Target: DUF101-domain-containing protein. MLLAGGSNLEEAFANAGLGMYNYMTPLTEIVPSCTWDFEVEGHDEQSLLYNFLDELLFVFSTDLLVCCELEVLHLDRETWKIRACGKGENFVRGQHASGTEIKAITYSAMQITEKDNDAEVFVIVDI

Starting nanobody, numbered sequentially along the chain: DVQLVESGGGLVQPGGSLRLSCAASESNFSDLSIAWYRQGPGEQRELVAVIFSRGSTMYADSVKGRFTISRDNAKNMVYLLMSNLRPEDTAVYYCNRFNGGPWGQGTQVTVSS

Folding the sequences together gives this model.
């Protein structure tokens, strides 16, 4: 499971993404030498979080990209779009330590809580 | 394996621009993430830019803001537009699957006054 927070949803989403990556490989070993810009969209708050984490998982699983820094630059509540930026490098088996493989993001028990200056997300992942 | 052929290299002045092309012959091109790498004289090959299968992009910090990677899935092409070129950008440029191989012959880019 992933539990992450921040002062706003942008930080909570970013920290959830970093938490997911760190579960799969220790981020202290990752060099932020390259910058990845991406966008995702959904149709509500939960689907936006799902698609955000799913994109991060997809590039790790398919292309071996891992980010040690991640920022949600814009979260649009009218269009449910995220513009984000990650910094990292390719994941190299044998060089970078392997943690637990995550197979999928799930909607099970997904919770997003937002107050002034405090946001938190809870996500169950399939391993 | 996907066969990828680089072209478009040449001699250019500092501050100039050049567009490299990467042609693929495979029908599954749109499913692939494609990267440009470069290798300068006596140096190790380094990543320059990636265009992912879903369309997002990644750049090495040394070229971000100066280089633009793009793709045309209908033509099975990936392009690298290099602007504001510097002598340090002199290298043989290769395209390949991101974290793939084998390597082609590459295309030489030389930035010199």
């Amino acid at each position: 499971m992933l539990l992450a927070g921040g002062s706003n949803l942008e930080e909570a989403f970013a920290n959830a993404g970093l938490g997911m990556y760190n579960y799969m490989t220790p981020l202290t070993e990752i060099v932020p030498s390259c910058t990845w810009d991406f966008e995702v969209e959904g149709h509500d708050e939960q689907s936006l979080l799902y698609n955000f984490l799913d994109e991060l998982l997809f590039v790790f699983s398919t292309d071996l990209l891992v980010c040690c820094e991640l920022e949600v630059l814009h979260l649009d509540r009218e269009t449910w779009k995220i513009r984000a930026c990650g910094k990292g490098e390719n994941f190299v088996r044998g060089q970078h330590a392997s943690g637990t493989e995550i197979k999928a993001i799930t909607y099970s028990a997904m919770q997003i809580t937002e107050k002034d200056n405090d946001a938190e997300v809870f996500v169950i992942v399939d391993i | 394996d996907v066969q990828l052929v680089e072209s478009g290299g040449g001699l250019v002045q500092p501050g100039g621009s050049l567009r490299l092309s990467c042609a693929a012959s495979e029908s599954n091109f749109s499913d692939l993430s494609i990267a440009w790498y470069r290798q300068g004289p006596g140096e190790q090959r380094e990543l320059v830019a990636v265009i992912f299968s879903r369309g997002s992009t990644m750049y090495a910090d040394s070229v971000k803001g100066r280089f633009t990677i793009s793709r045309d899935n209908a033509k099975n092409m990936v392009y690298l537009l290099m602007s504001n070129l510097r002598p340090e950008d002199t290298a043989v440029y290769y395209c390949n699957r991101f974290n793939g191989g084998p390597w082609g012959q590459g295309t030489q880019v030389t930035v010199s006054s």

The structures and binding effects described here were computed by models, not measured in the laboratory.

### Variant 1: S33I/F52Y/N99D

Three binder positions changed together. Ser33, in CDR1, hydrogen-bonded to the target's Asp63. Phe52, in CDR2, lay against the target's Trp36, Asp63 and Leu65. Asn99, in CDR3, used its side chain to hydrogen-bond to the backbone of the same Asp63.

The variant was far inferior by the score, so the starting design remained the running best. The model no longer settled on a pose it could trust, which leaves no new contacts to read. One plausible contributor is N99D, which put a negative charge close to the target's negatively charged Asp63, but the three mutations cannot be separated.

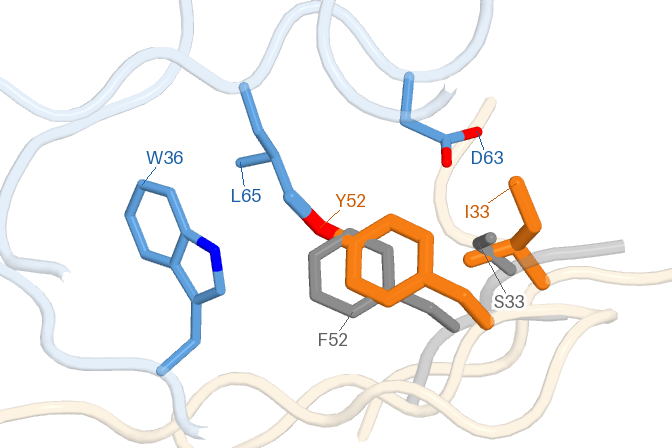
S33I and F52Y, with old side chains in gray, new ones in orange and the target's Trp36, Asp63 and Leu65 in blue. The close-ups each come from a single predicted structure, whose polar contacts are dashed; some don't hold up in repeat predictions, and the text doesn't count them.

### Variant 2: S33Q/R54L/F98H

The Ser33 hydrogen bond to the target's Asp63 was again at stake, this time with a longer polar side chain. In CDR2, Arg54 formed a salt bridge with the target's Glu55 and lay against its Phe58. In CDR3, Phe98 rested on Asp63.

Computed binding went down sharply, and the starting design was kept. Once more the placement of the binder was too uncertain to interpret. R54L removed a positive charge that faced an acidic target residue, a likely cost, though the other two mutations may have shared in the loss.

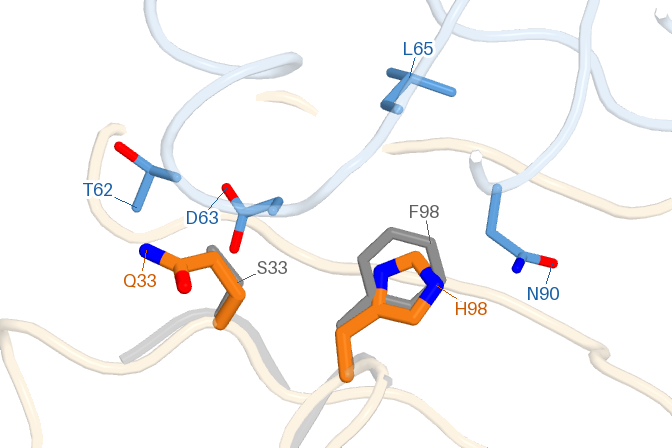
S33Q and F98H, with the variant laid onto the earlier design's pose, near the target's Thr62, Asp63, Leu65 and Asn90.

### Variant 3: S56G

This single mutation was in CDR2. Ser56 hydrogen-bonded to the target's Trp36 and packed against both Trp36 and Phe38.

The result was a large predicted loss, and the running best did not change. Gly56 only grazed the target's Trp36, Asp37 and Phe38. Arg54 gained packing against Glu55, which did not make up the difference. Glycine has no side chain to replace serine's hydrogen bond, and that is the probable reason.

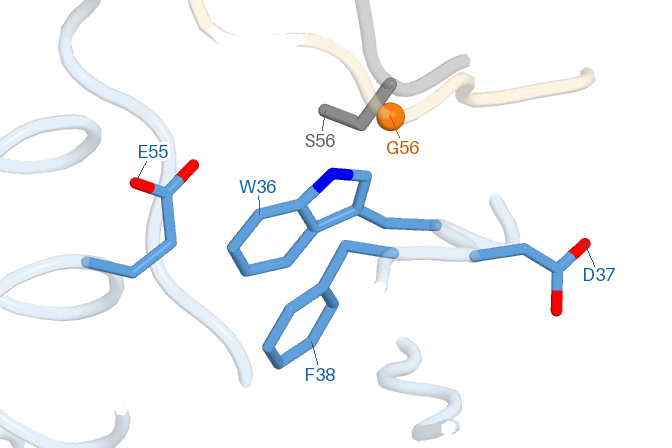
S56G beside the target's Trp36, Asp37, Phe38 and Glu55.

### Variant 4: R54K/S56K/Y59L

All three mutations fell in CDR2. Arg54 paired with the target's Glu55 and touched Phe58; Ser56 bonded to Trp36 and packed on Trp36 and Phe38; Tyr59 formed a backbone-to-backbone hydrogen bond with Thr35.

By the score this variant was far inferior, and it was set aside. No dependable pose emerged. R54K kept the positive charge, so loss of charge at 54 cannot explain the result. S56K placed a long, charged side chain where a small one had sat between aromatic neighbors, which may have hurt, but the combination hides each mutation's share.

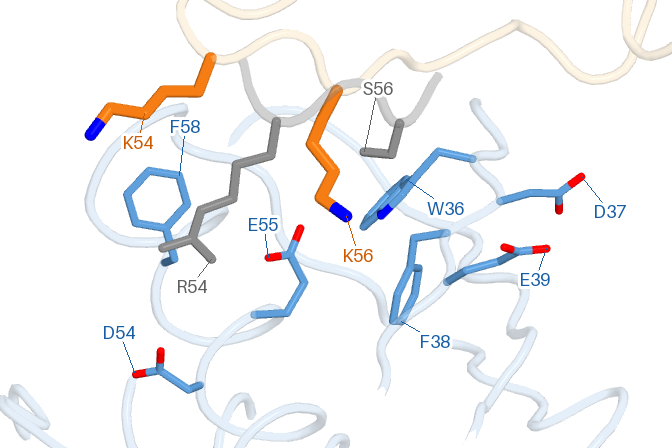
R54K and S56K, with the target's Trp36, Asp37, Phe38, Glu39, Asp54, Glu55 and Phe58.

### Variant 5: N28S/T57L/N99T

Asn28, in CDR1, had no steady contact with the target. Thr57, in CDR2, shared a backbone-to-backbone hydrogen bond with the target's Asp37. Asn99, in CDR3, reached the backbone of Asp63 with its side chain.

Here computed binding went up, and the variant became the running best, carrying all three mutations forward. Ser28 still had no steady contact, and Leu57 kept the backbone bond to Asp37. Thr99 exchanged its hydrogen bond for packing against Asp63. Elsewhere, the binder's Leu47 came to rest on Cys34, while Phe98 added packing on Leu65 and a hydrogen bond from its own backbone to Asn90. These extra contacts may account for the gain, but no single mutation can be credited.

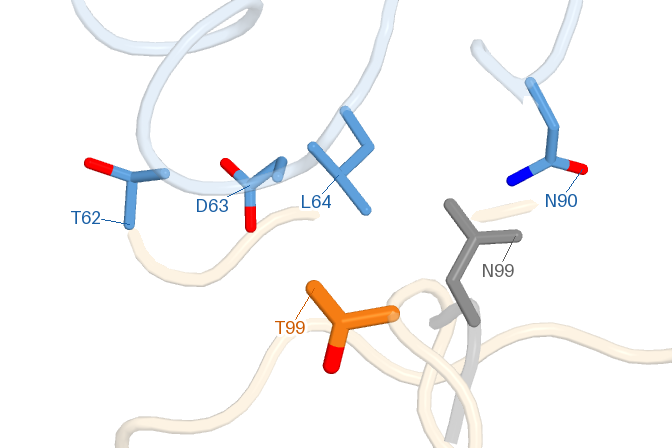
N99T near the target's Thr62, Asp63, Leu64 and Asn90.

### Variant 6: F98N

In the running best, Phe98 of CDR3 packed against the target's Asp63, Leu65 and Asn90, and its backbone hydrogen-bonded to Asn90. The mutation replaced this large aromatic with a smaller polar residue.

It was superior by the score and became the running best. The Asn98 side chain hydrogen-bonded to the backbone of Asp63, while Leu47 lost its packing on Cys34. A polar side chain probably suited this partly polar patch better than an aromatic ring did.

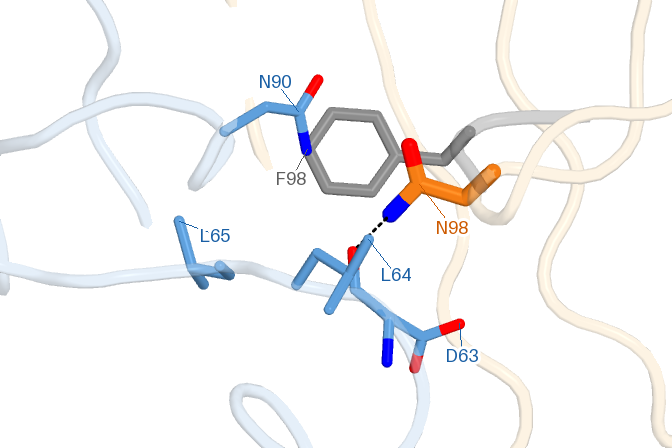
F98N near the target's Asp63, Leu64, Leu65 and Asn90.

### Variant 7: R54F

Arg54 in CDR2 now formed salt bridges with two acidic target residues, Asp54 and Glu55, and still packed on Phe58. Phenylalanine could in principle keep the packing, but not the charge.

A large predicted loss followed, and the running best stood. The model found no pose worth trusting. With only one residue changed, the likeliest cause is the missing positive charge opposite two negative ones.

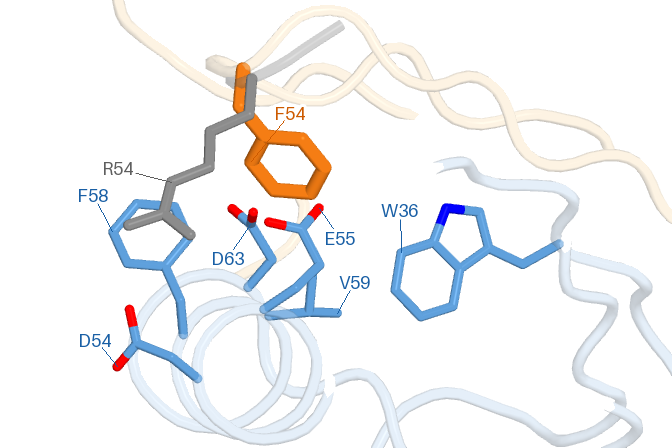
R54F near the target's Trp36, Asp54, Glu55, Phe58, Val59 and Asp63.

### Variant 8: R54W/L57Y/M58W

Three large aromatics entered CDR2 together. They replaced Arg54, with its salt bridges to Asp54 and Glu55; Leu57, with its backbone bond to Asp37; and Met58, which packed on the target's Cys34, Thr35, Trp36 and Leu65.

Computed binding went down by a wide margin, leaving the running best in place. The binder moved to a different site: Trp54 lay against the target's Gln111, Trp58 lay against Met1, and Tyr57 had no steady contact. Losing the charge at 54 again fits the result, although the added bulk at 57 and 58 could also have displaced the loop.

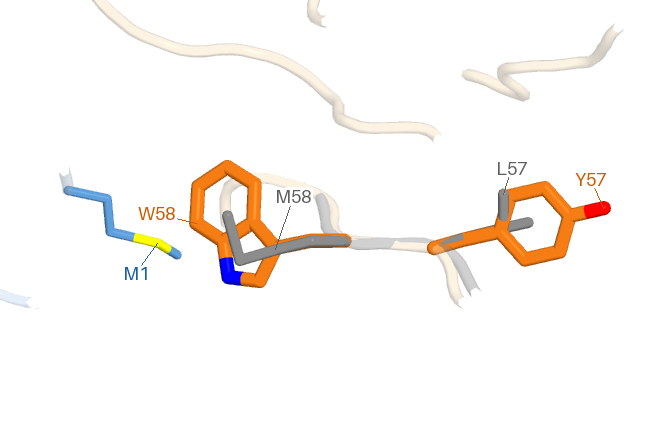
L57Y and M58W, with the old binder laid onto the new pose and the target's Met1 drawn.

### Variant 9: S56R/M58L/Y59F

This CDR2 set altered Ser56, which bonded to and packed on Trp36 and also touched Phe38; Met58, which packed on Cys34, Thr35, Trp36 and Leu65; and Tyr59, with its backbone bond to Thr35.

The variant was inferior by the score, though not drastically, and was not carried forward. In a shifted pose, Arg56 formed a salt bridge with the target's Asp63 and packed on Asp63 and Leu65. Leu58 covered Cys34, Trp36, Leu65, Glu89 and Asn90, while Phe59 merely brushed Ser33, Cys34 and Thr35. Leu47, Val50 and Phe52 all gained contact with Asn90, but Ser33 lost its bond to Asp63 and Phe52 left Trp36 and Leu65. The new salt bridge apparently did not compensate for the contacts given up.

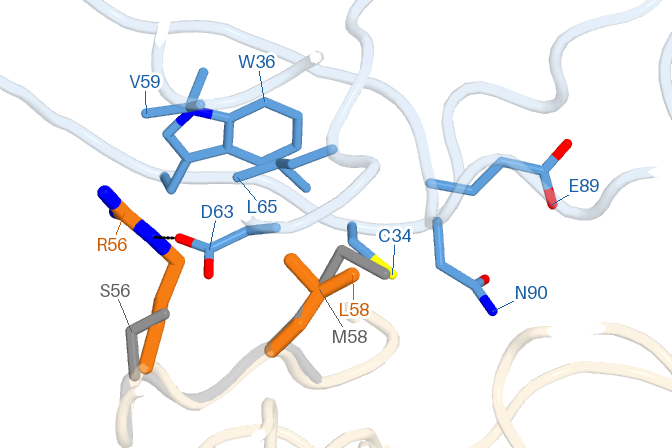
S56R and M58L, with the old binder laid onto the new pose, near the target's Cys34, Trp36, Val59, Asp63, Leu65, Glu89 and Asn90.

### Variant 10: S33N

Ser33 in CDR1 still hydrogen-bonded to the target's Asp63. Asparagine is also polar, but larger.

This brought a predicted gain, and S33N joined the running best. Asn33 itself did little, only skimming the target's Phe58, Thr62 and Leu64, and the bond to Asp63 was gone. The changes lay around it: Phe52 left Asp63 for Phe58 and Leu64, and Leu47 packed on Asn90. Met58 lost Thr35, and Asn98 lost its bond to the backbone of Asp63. Moving Phe52 from an acidic neighbor to nonpolar ones may explain the benefit.

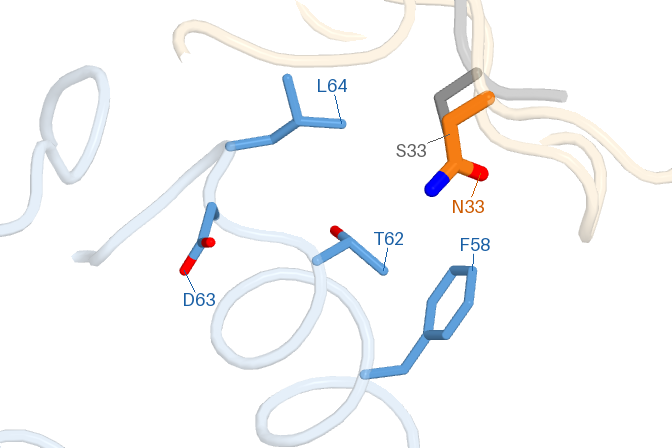
S33N near the target's Phe58, Thr62, Asp63 and Leu64.

### Variant 11: R54M

The CDR2 arginine, with its salt bridges to the target's Asp54 and Glu55 and its packing on Phe58, was exchanged for methionine, a flexible nonpolar residue.

The score placed it far behind, so the running best was retained. No confident placement was available to show what Met54 touched. As with R54F, the simplest inference is that nonpolar contact could not replace the arginine's charge.

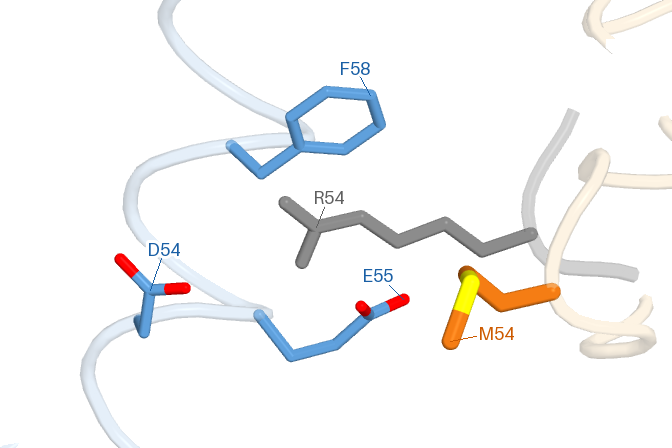
R54M near the target's Asp54, Glu55 and Phe58.

### Variant 12: N33L/M58Y/N98Y

Each of the three loops took one mutation. Asn33, in CDR1, skimmed Phe58, Thr62 and Leu64; Met58, in CDR2, packed on Cys34, Trp36 and Leu65; Asn98, in CDR3, now packed on Leu64.

The outcome was a large predicted loss, and nothing was carried forward. The predicted pose was unreliable. All three replacements changed the size or polarity of a contact surface, but which of them did the damage is unresolved.

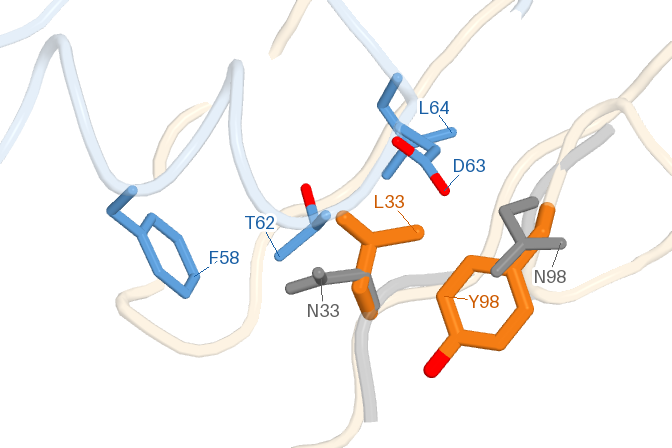
N33L and N98Y, with the variant laid onto the earlier design's pose, near the target's Phe58, Thr62, Asp63 and Leu64.

### Variant 13: L57T/N98Y/T99R

L57T restored the starting residue at a CDR2 position whose backbone bonded to Asp37. In CDR3, Asn98 packed on the target's Leu64, and Thr99 hydrogen-bonded to Asn90.

Computed binding went down steeply, and the running best was kept. Again there was no trustworthy pose. The two CDR3 mutations put much larger side chains next to each other, which may have crowded the loop, but the effect of L57T cannot be isolated.

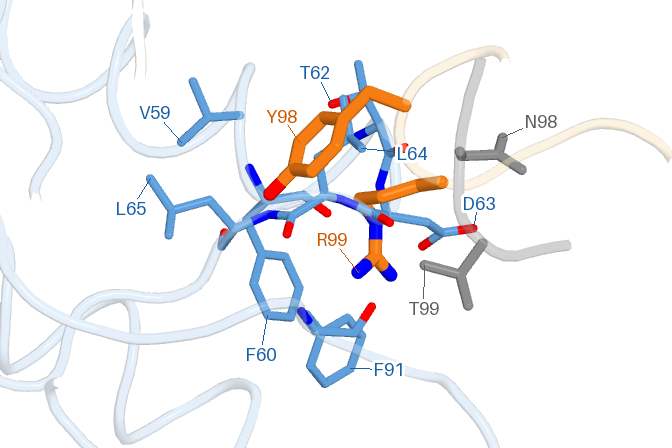
N98Y and T99R, with the variant laid onto the earlier design's pose, near the target's Val59, Phe60, Thr62, Asp63, Leu64, Leu65 and Phe91.

### Variant 14: N33G

Asn33 in CDR1 made only slight contact with the target's Phe58, Thr62 and Leu64. Glycine removed its side chain altogether.

Despite that modest starting contact, the variant was far inferior by the score and was dropped. Gly33 just reached Asp63. Phe52 returned to Asp63 and lost Phe58 and Val59; Leu47 lost Asn90. Ser53 gained a hydrogen bond to Asp63, and Met58 regained Thr35. Asn33 thus seems to matter mainly through its neighbors, helping to keep Phe52 on nonpolar residues.

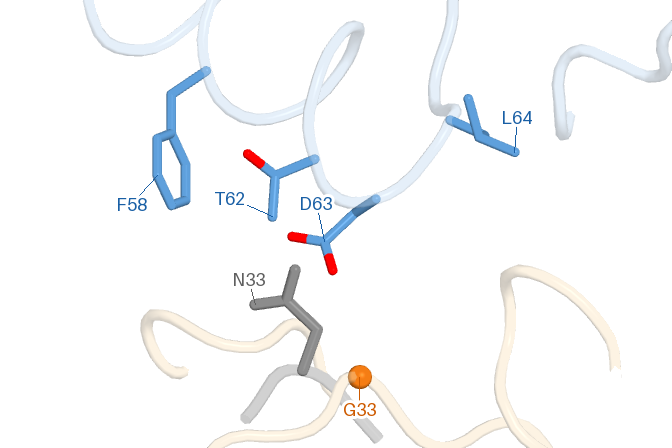
N33G near the target's Phe58, Thr62, Asp63 and Leu64.

### Variant 15: N33F

The same CDR1 position, with its light contacts to Phe58, Thr62 and Leu64, now received a large aromatic ring.

A large predicted loss resulted, and Asn33 stayed in the running best. The model gave no firm pose. Phenylalanine is bulkier than asparagine and lacks its polar group; either difference could be responsible.

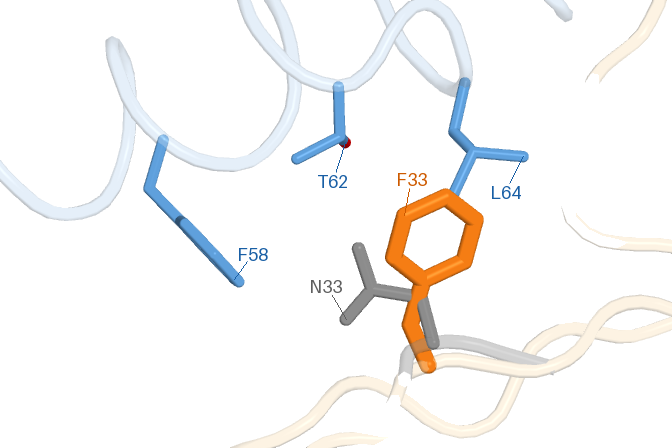
N33F, with the variant laid onto the earlier design's pose, near the target's Phe58, Thr62 and Leu64.

### Variant 16: R97Q

Arg97, in CDR3, made only marginal contact with the target's Leu64. Glutamine kept a polar side chain but removed the charge.

Computed binding was essentially unchanged, and the running best was retained. Gln97 touched Leu64 just as lightly. Next to it, Asn98 gained packing on Asp63 and a side-chain hydrogen bond to the backbone of Thr62, without a clear benefit. The charge at 97 probably had no important partner on the target.

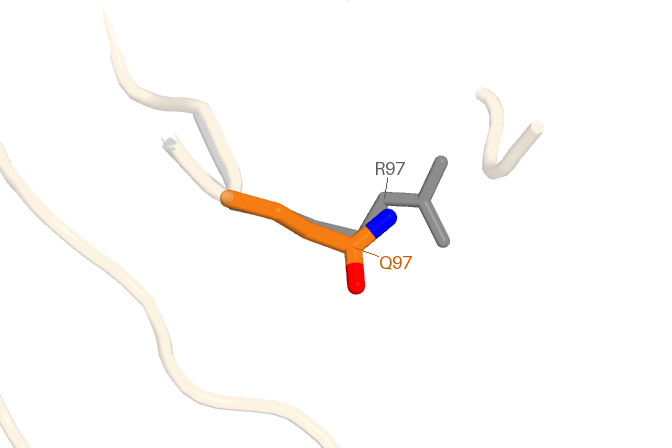
R97Q, with no target residue close enough to be drawn.

### Variant 17: A35M/L57Y/N98W

Ala35, in CDR1, barely met the target's Leu64. Leu57, in CDR2, held its backbone bond to Asp37, and Asn98, in CDR3, packed on Leu64.

The variant was far inferior by the score and was not adopted. Its pose could not be trusted. All three mutations added bulk, so crowding is a reasonable suspicion, but not one that can be pinned to a single position.

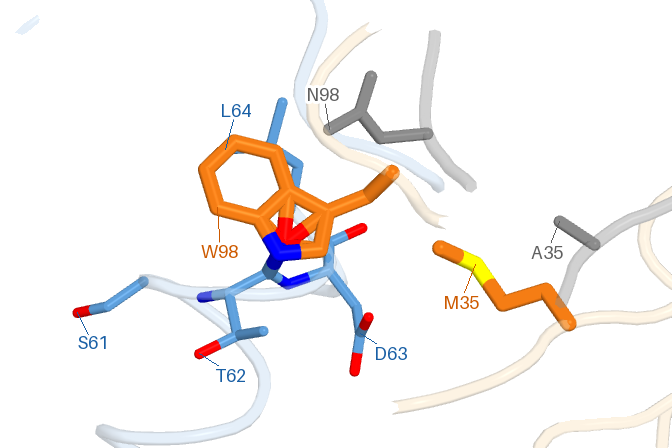
A35M and N98W near the target's Ser61, Thr62, Asp63 and Leu64.

### The best design and what this target wants

The best design overall was the one reached with S33N. It carries N28S/S33N/T57L/F98N/N99T and showed a large predicted gain over the start.

Final nanobody: DVQLVESGGGLVQPGGSLRLSCAASESSFSDLNIAWYRQGPGEQRELVAVIFSRGSLMYADSVKGRFTISRDNAKNMVYLLMSNLRPEDTAVYYCNRNTGGPWGQGTQVTVSS

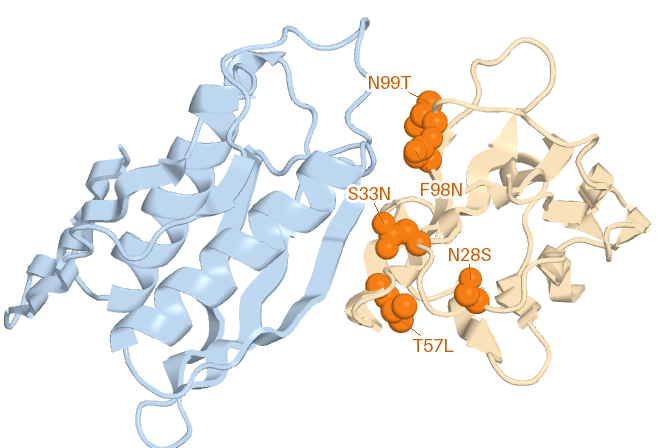
The whole final complex, with the target in pale blue, the binder in pale orange and the side chains that differ from the start as orange spheres.

The predictions favor a binder that meets this target mainly through CDR2. Position 54 calls for arginine, facing the target's Asp54 and Glu55: phenylalanine and methionine each brought a large predicted loss alone, and lysine failed only in company, so it remains an open question. Position 56 favors a small side chain that can hydrogen-bond to Trp36. Glycine was too little, while lysine and arginine were tested only in combinations that scored worse.

Phe52 and Met58 supply nonpolar contact around Trp36 and Leu65, and their replacements never appeared alone. Residues 57 and 59 contribute backbone bonds to Asp37 and Thr35. Leucine at 57 arrived with a gain, but its own share is unknown. In the framework, Asp61 pairs with the target's Lys87 and Lys64 with its Asp37; neither was varied, so keeping both is the cautious choice.

Position 33 favors asparagine, with both glycine and phenylalanine predicted to be much worse. At 98, asparagine improved on phenylalanine, and combinations that introduced tyrosine or tryptophan there did poorly. Threonine at 99 hydrogen-bonds to Asn90 in the final model, though its benefit was never isolated. Position 97 appears tolerant, at least of glutamine.

What to avoid, on these predictions, is giving up the positive charge at 54, stripping the side chain from 33 or 56, or putting a large aromatic at 33. Bulky CDR3 replacements also look risky, with the caution that they were tested only alongside other mutations.